# Antibody Fv design against a lactose-specific EIIA component

A phenylalanine near the N terminus, its ring projecting from a helix, is the landmark of this largely helical site on the PTS system lactose-specific EIIA component from Vagococcus. Every structure and outcome here reflects how a prediction model saw the interface, and none was measured in a lab.

Target sequence: MDQQMQAFQIIAKAGDAFSKQMEAISLAGDNQFEKAEELLESAKEDLNAAHQVQTDILTAEAQGTPMETTPIIVHAQDHLTKAMMGDFFVREQIKLYKRIEKLENK

Starting Fv: VH: QVQLQQSGAELVRPGTSVKVSCKASGYIFTLYRMEWIKQRPGQGLEWIGVIVPDDDLMNYNEKFRVKATLTADKSSSTAYMQLSSLTSDDSAVYFCARSPLYYWGQGTLVTVSA VL: DIVMTQAAPSVPVTPGESVSISCRSSKSLQQKNSKAQLFWFLQRPGQSPQVLIYRADNRASGVPDRFSGSGSGTAFTLRISRVEAEDVGVYYCMQDLEVQLTFGSGTRLEIK

Predicted starting complex, target first:
Amino acid sequence: MDQQMQAFQIIAKAGDAFSKQMEAISLAGDNQFEKAEELLESAKEDLNAAHQVQTDILTAEAQGTPMETTPIIVHAQDHLTKAMMGDFFVREQIKLYKRIEKLENK
Amino acid sequence: QVQLQQSGAELVRPGTSVKVSCKASGYIFTLYRMEWIKQRPGQGLEWIGVIVPDDDLMNYNEKFRVKATLTADKSSSTAYMQLSSLTSDDSAVYFCARSPLYYWGQGTLVTVSA
Amino acid sequence: DIVMTQAAPSVPVTPGESVSISCRSSKSLQQKNSKAQLFWFLQRPGQSPQVLIYRADNRASGVPDRFSGSGSGTAFTLRISRVEAEDVGVYYCMQDLEVQLTFGSGTRLEIK
Repeated sequence: MDQQMQAFQIIAKAGDAFSKQMEAISLAGDNQFEKAEELLESAKEDLNAAHQVQTDILTAEAQGTPMETTPIIVHAQDHLTKAMMGDFFVREQIKLYKRIEKLENK
Repeated sequence: QVQLQQSGAELVRPGTSVKVSCKASGYIFTLYRMEWIKQRPGQGLEWIGVIVPDDDLMNYNEKFRVKATLTADKSSSTAYMQLSSLTSDDSAVYFCARSPLYYWGQGTLVTVSA
Repeated sequence: DIVMTQAAPSVPVTPGESVSISCRSSKSLQQKNSKAQLFWFLQRPGQSPQVLIYRADNRASGVPDRFSGSGSGTAFTLRISRVEAEDVGVYYCMQDLEVQLTFGSGTRLEIK
């Protein structure tokens, strides 16, 4: 897989993860926690796919295949970082929504 | 509700171009990729390419790299596919579909008639 | 490119019986710590494809439980129990392991 294809793969899979994270927040805000967690598990699979491409790049570089730092590769890392932060942020927000539901049910 | 509404059927002559539209509604257009798929009459499904509307980035099946051009208009939530230098091999139904392919447009029939 | 192969172009079935449709990929669709990246679709006559199964064995929302997917690596099966008349159509497998999606050639389910 060439470098531009690798960058596109990261952008695509990280984007899939992020969109599911945003949908999970919406579901959790409506107290649909089981569905929200299903989406987060699916989002984690997409995030893992994006990470695997990054790992493949690092492995190839360690084995002597040169990597060029291009704008599209840098952009791909931005998407990956956004989705990594999204996973943490959304899980913390769901904890807050669960506490709110408990208060509403008292 | 997610909906993908495609433009109507096209009857066109060889050597011309056609532009198919796919208007998205019911979701945040820039959060999802849009895929394009070709199906010739009585034949299977063939992936044309994908566009990431937020980044205006595209990836194409090599068979379609010269044939198809994917664009998107974020302000109208509409994806477009232009087919150039039309031949009879381009006669097909063309679908747009939101990744990961849960939501499909109704298809647009393109007929290239000599 | 990952080649998806559906060896049977059609499969006849008696209503009420079960049928299996096979799909093979030219490389493993398995990723580390993830399910195989394999979809099953049904396209009824004159309609757009409809997702039945995602990630090899997960039933899409609204799909009857008589549809089930199985398999891993390079070999996958869609099973349809108690086939009904509305199940007539063409079944496609697809991989989304890579951004460049590829489909099997399709298997037509025919009521005999």

H: and L: mark the binder's heavy and light chains, each numbered sequentially, and unprefixed residues belong to the target. Each mutant was made from, and compared with, the best design so far, called the template.

Mutant 1. H:Ser99 to Gly in CDR-H3, with L:Val99 to Leu in CDR-L3, made predicted binding much weaker. Neither original residue had a steady contact, and the mutant could not be placed confidently on the target, so the contacts offered no explanation. The starting design remained the template.

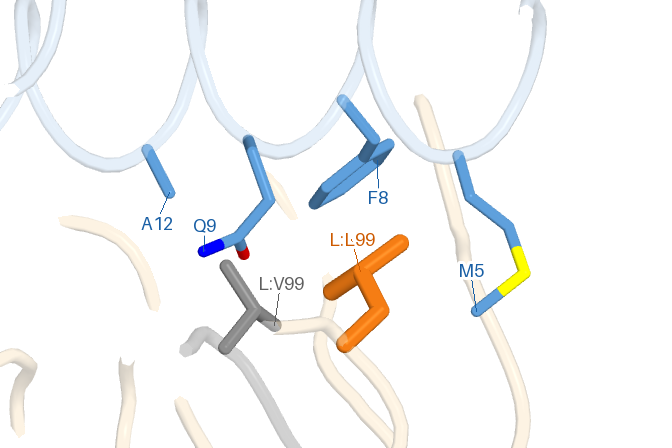
L:Val99 to Leu near Met5, Phe8, Gln9 and Ala12, with the old side chain gray, the new one orange and target residues blue. Here and below, any dashes link polar atoms that lie close in one sampled model; only those that persist from model to model count as bonds in the text.

Mutant 2. L:Lys32 to Pro in CDR-L1 left predicted binding about the same. Neither residue engaged the target consistently, which may be why losing a charge and stiffening the backbone mattered little. The mutation was not kept.

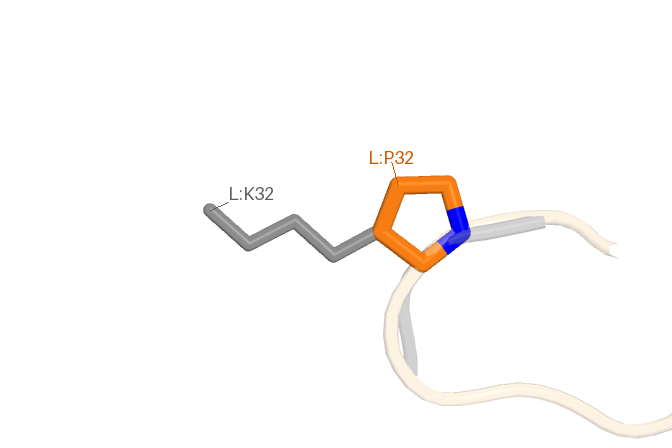
L:Lys32 to Pro, with the old binder laid onto the new pose and no target residue close enough to draw.

Mutant 3. L:Lys35 to Arg in CDR-L1 was predicted to strengthen binding greatly. The lysine had no steady contact, whereas arginine formed salt bridges with Glu38, Glu41 and Glu45, packed against the latter two and made a backbone hydrogen bond with Glu45. The pose shifted, bringing L:Ser34 against Glu45 and letting L:Tyr54 touch and hydrogen-bond to Glu38. Both side chains are positive, so the gain probably came from arginine's longer reach and broad guanidinium group, which can span neighboring carboxylates. This became the template.

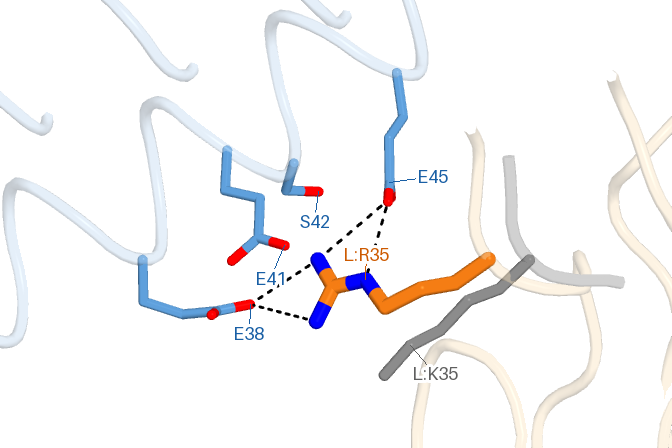
L:Lys35 to Arg beside Glu38, Glu41, Ser42 and Glu45.

Mutant 4. With H:Arg33 to Lys in CDR-H1 and L:Arg35 to Pro, the Fv was less likely to bind, by the model. H:Arg33 had rested on Ala12 and paired with Asp16, but in a different pose the lysine met Gln54 and Met84. Proline kept none of L:Arg35's glutamate contacts. That loss was a plausible cause, though the mutations were not separated, and both were dropped.

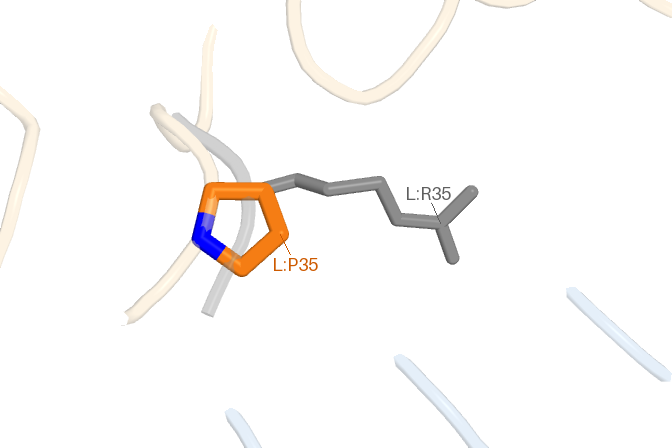
L:Arg35 to Pro, with the old binder laid onto the new pose and no target residue within drawing range.

Mutant 5. H:Met58 to Gln in CDR-H2, L:Gln31 to Ile in CDR-L1 and L:Glu98 to Leu in CDR-L3 together gave stronger predicted binding. The isoleucine kept the glutamine's packing on Ala49 and added Asn48. H:58 only grazed Phe8, and L:98 only grazed Gln9, both before and after. Extra packing or the removal of an acid near an acid-rich target may have helped, but no single mutation could be credited. All three entered the template.

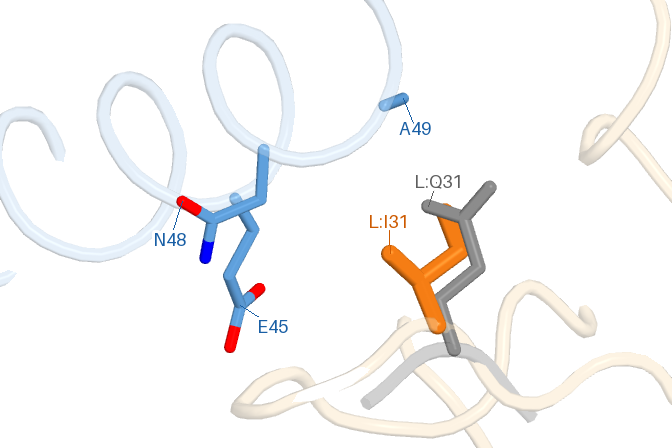
L:Gln31 to Ile near Glu45, Asn48 and Ala49.

Mutant 6. H:Leu31 to Arg in CDR-H1, H:Leu57 to Pro in CDR-H2 and L:Arg35 to Gly were predicted to weaken binding sharply. H:Leu31 had lain against Phe18 and Met22, a nonpolar patch well matched to leucine, and H:Leu57 had brushed Phe8, Ile11 and His75. The Fv took another pose, with the new arginine making a backbone hydrogen bond with Gln77, the proline against Thr81 and Met85, and the glycine without a steady partner. Losing both nonpolar packing and the glutamate salt bridges probably contributed. The template stood.

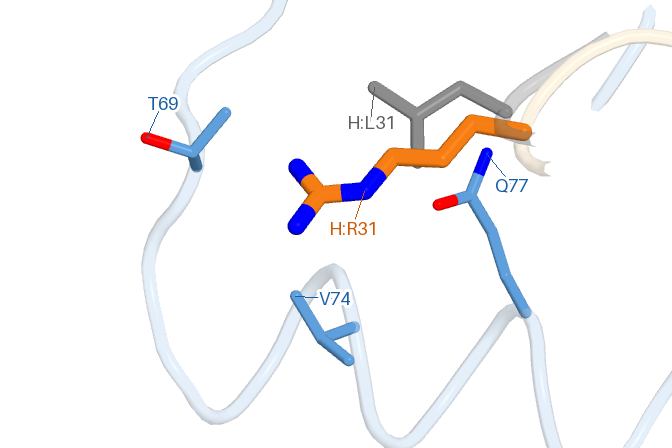
H:Leu31 to Arg near Thr69, Val74 and Gln77, with the old binder laid onto the new pose.

Mutant 7. L:Val99 to Leu, this time alone, left the Fv far less likely to bind, by the model. Valine had packed against Phe8 and Gln9, with a backbone hydrogen bond to Gln9, while leucine ended up on Met84 in a different pose. The space beside Phe8 apparently suited a short, branched side chain and could not take a longer one, consistent with mutant 1. Valine stayed.

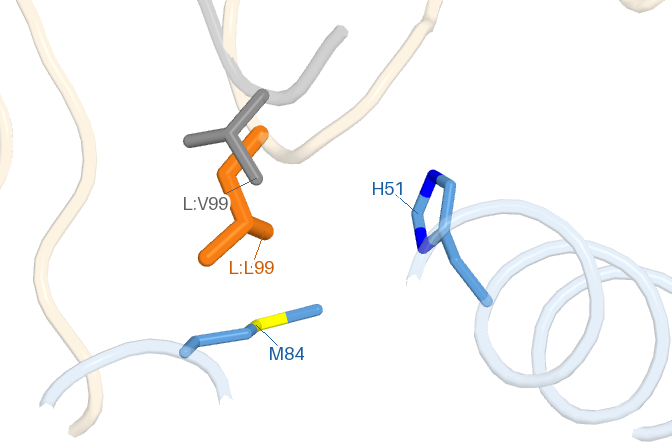
L:Val99 to Leu near His51 and Met84, with the old binder laid onto the new pose.

Mutant 8. Predicted binding was much weaker after H:Tyr32 to Phe in CDR-H1, L:Arg35 to Gln and L:Leu98 to Ala. Phenylalanine still lay against Ser19 and Glu23 but lacked the hydroxyl that had bonded to Glu23. Glutamine touched Glu45 without the salt bridges, and L:Arg55 lost its hydrogen bond to Ser42. Alanine, like leucine, hardly reached Gln9. Neutralizing L:35 was the likeliest cause, though it was not isolated here. None of the three was kept.

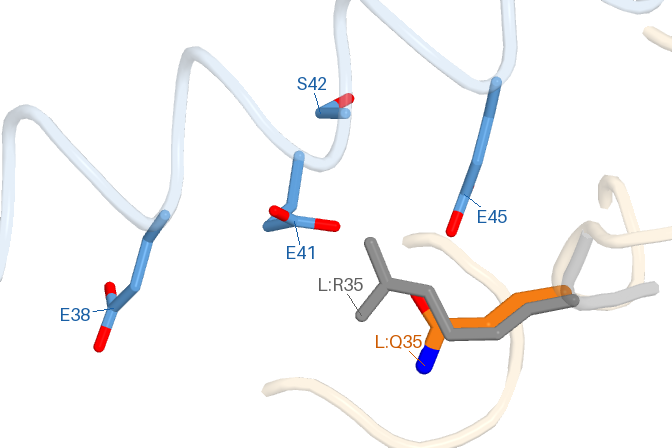
L:Arg35 to Gln beside Glu38, Glu41, Ser42 and Glu45.

Mutant 9. L:Arg35 to Tyr was predicted to weaken binding greatly. The ring packed on Glu45 but could not replace the salt bridges to Glu38 and Glu45. L:Arg55 also lost its salt bridge with Asp46 and L:Ile31 left Asn48, while H:Leu31 gained a backbone hydrogen bond with Ser19. This single mutation suggested that bulk was no substitute for arginine's charged tip. Arginine was retained.

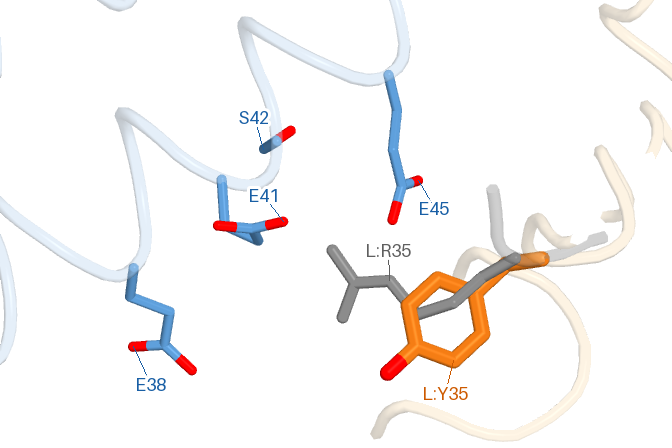
L:Arg35 to Tyr beside Glu38, Glu41, Ser42 and Glu45.

Mutant 10. H:Val50 to Glu in CDR-H2, paired with L:Ile31 to Val, gave far weaker predicted binding. H:Val50 had packed on Phe8, and L:Ile31 on Asn48 and Ala49, but the mutant had no reliable pose. Burying a carboxylate against an aromatic ring seemed more costly than trimming a methyl group, although that remained an inference. Both mutations were discarded.

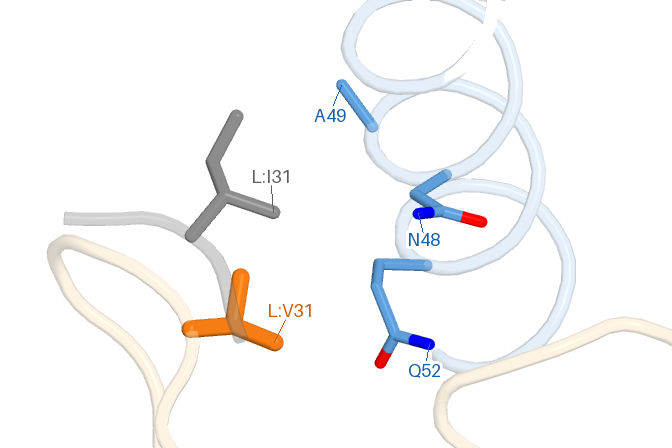
L:Ile31 to Val near Asn48, Ala49 and Gln52.

Mutant 11. H:Asn59 to Leu in CDR-H2 and L:Ser34 to Tyr in CDR-L1 made the Fv less likely to bind, by the model. Leucine touched Met5 and Phe8 just as asparagine had. Tyrosine kept serine's Glu45 contact and Asn48 hydrogen bond, and also packed on Asn48. However, L:Ile31 lost Asn48 and L:Arg35 lost its backbone hydrogen bond with Glu45, so the ring may have crowded its own loop. The template did not change.

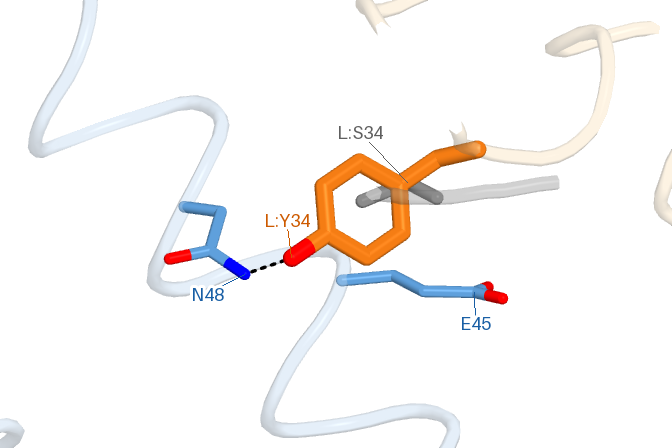
L:Ser34 to Tyr beside Glu45 and Asn48.

Mutant 12. H:Arg98 to Ser in CDR-H3, with the framework mutation L:Tyr54 to Leu, was predicted to weaken binding severely. The arginine's salt bridge with Glu23 disappeared, as did the tyrosine's packing and hydrogen bond at Glu38, and neither replacement held a contact. As the pose shifted, L:Ser34 lost its bond to Asn48, and L:Arg35 its salt bridge and backbone bond with Glu45. The tyrosine may have braced this light-chain network, but it was not tested alone. Neither mutation was kept.

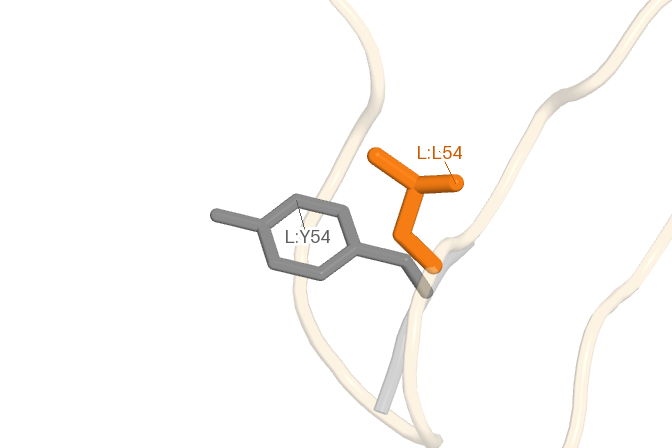
L:Tyr54 to Leu, with the old binder laid onto the new pose and no target residue near enough to show.

Mutant 13. Predicted binding was stronger with H:Arg33 to Lys and the CDR-H2 mutation H:Val52 to Ile. Lysine preserved the Ala12 packing and Asp16 salt bridge, and isoleucine stayed on Phe8. H:Pro100 newly settled against Asp16 and Lys20, and L:Leu97 gained a backbone hydrogen bond with Lys13. The pair may have allowed closer seating, and lysine's fit here pointed to the proline as the problem in mutant 4. This became the template.

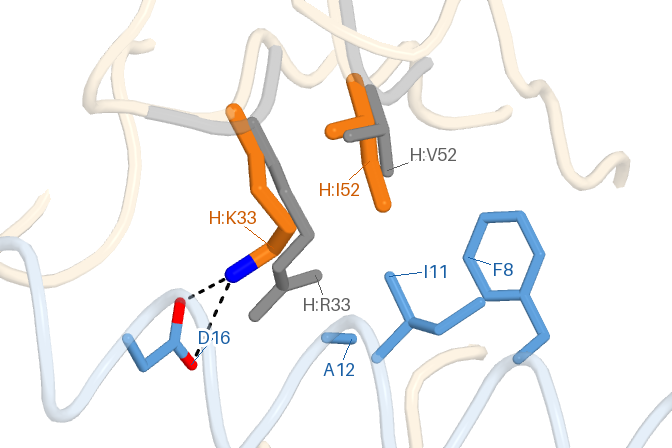
H:Arg33 to Lys and H:Val52 to Ile near Phe8, Ile11, Ala12 and Asp16.

Mutant 14. L:Asp96 to Lys in CDR-L3 made the Fv much less likely to bind, by the model. A backbone hydrogen bond with Lys13 gave way to a salt bridge with Asp16, while H:Pro100 lost Asp16 and Lys20, and L:Leu97 lost its backbone bond with Gln9. A positive charge close to Lys13, competing for an aspartate already paired with H:Lys33, probably disturbed the fit. Aspartate stayed.

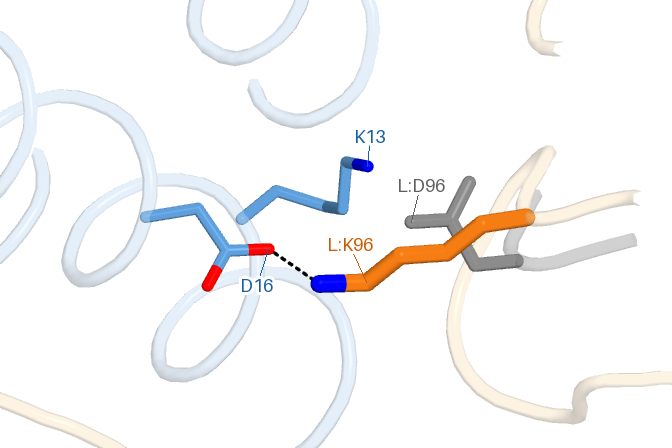
L:Asp96 to Lys beside Lys13 and Asp16.

Mutant 15. H:Asp55 to Glu in CDR-H2 had no clear effect on predicted binding. Both acids hydrogen-bonded to His75 and His79, and glutamate extended the packing from His75 to His79. The histidines seemed to accept a carboxylate at either length. The template was unchanged.

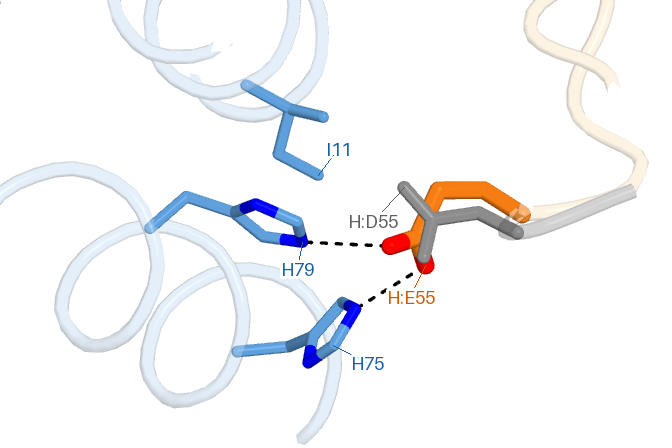
H:Asp55 to Glu near Ile11, His75 and His79.

Mutant 16. With H:Pro100 to Asp in CDR-H3, the Fv was about as likely to bind, by the model. Packing on Asp16 and Lys20 was replaced by a like-charge approach to Glu23, and H:Arg98 lost its salt bridge there. L:Arg35 regained a salt bridge with Glu41, which may have compensated, but the contacts did not fully explain the tolerance. The mutation was not adopted.

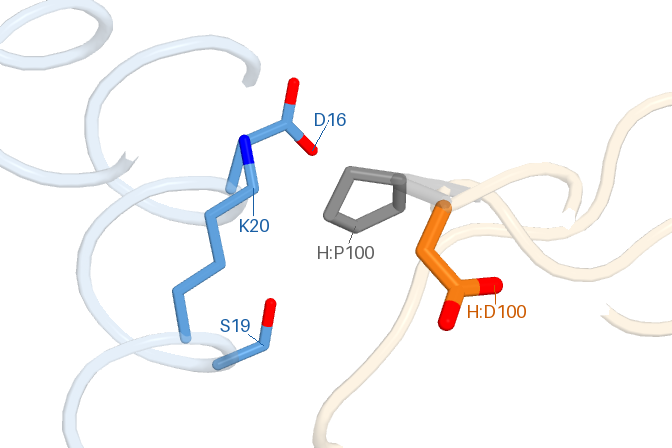
H:Pro100 to Asp near Asp16, Ser19 and Lys20.

Mutant 17. H:Tyr32 to Asp and L:Ile31 to Asn left predicted binding roughly level. Aspartate hydrogen-bonded to Ser19 in place of tyrosine's Ser19 packing and Glu23 bond, and asparagine only skimmed Ala49, where isoleucine had packed. H:Arg98 again lost Glu23. These contacts appeared dispensable, which suggested that mutants 8 and 12 had suffered mainly from their light-chain mutations. Neither change was carried forward.

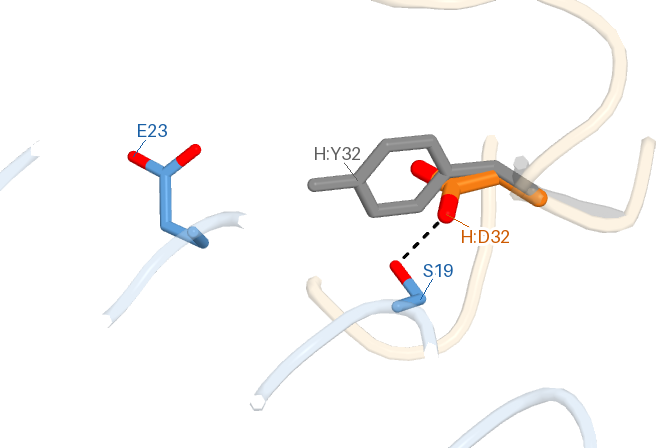
H:Tyr32 to Asp beside Ser19 and Glu23.

The best design was mutant 13, with a confidently modelled interface and much stronger predicted binding than the start. It carried H:Arg33 to Lys, H:Val52 to Ile, H:Met58 to Gln, L:Gln31 to Ile, L:Lys35 to Arg and L:Glu98 to Leu.

Final Fv: VH: QVQLQQSGAELVRPGTSVKVSCKASGYIFTLYKMEWIKQRPGQGLEWIGVIIPDDDLQNYNEKFRVKATLTADKSSSTAYMQLSSLTSDDSAVYFCARSPLYYWGQGTLVTVSA VL: DIVMTQAAPSVPVTPGESVSISCRSSKSLQIKNSRAQLFWFLQRPGQSPQVLIYRADNRASGVPDRFSGSGSGTAFTLRISRVEAEDVGVYYCMQDLLVQLTFGSGTRLEIK

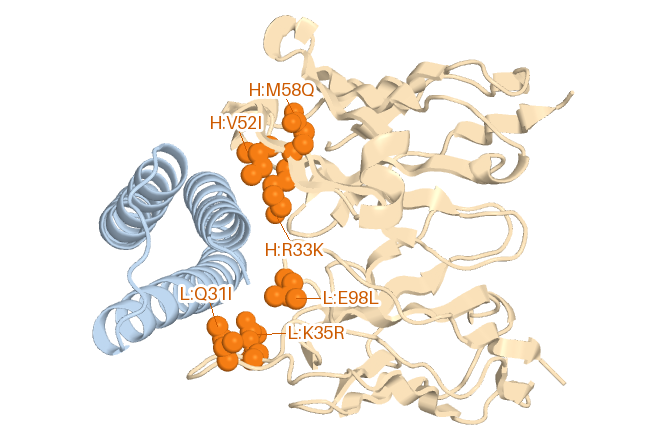
The final complex, with the target pale blue, the binder pale orange and side chains that differ from the start as orange spheres.

For this target, the predictions favored above all an arginine at L:35 facing Glu38, Glu41 and Glu45, supported by L:Tyr54, L:Arg55 and a small polar residue at L:34. Around Phe8 they favored branched nonpolar side chains: valine at L:99 and H:50, and isoleucine or valine at H:52. The favored interface also had a positive residue at H:33 for Asp16, aspartate at L:96 beside Lys13, leucine at H:31 on Phe18 and Met22, and either acid at H:55 for His75 and His79. L:31, L:32, H:32 and H:100 were more forgiving. The predictions argued against replacing L:Arg35, even with lysine, lengthening L:Val99 or making L:96 positive. With less certainty, since these came in combinations, they also disfavored charge on the nonpolar patches, bulk at L:34 and loss of L:Tyr54.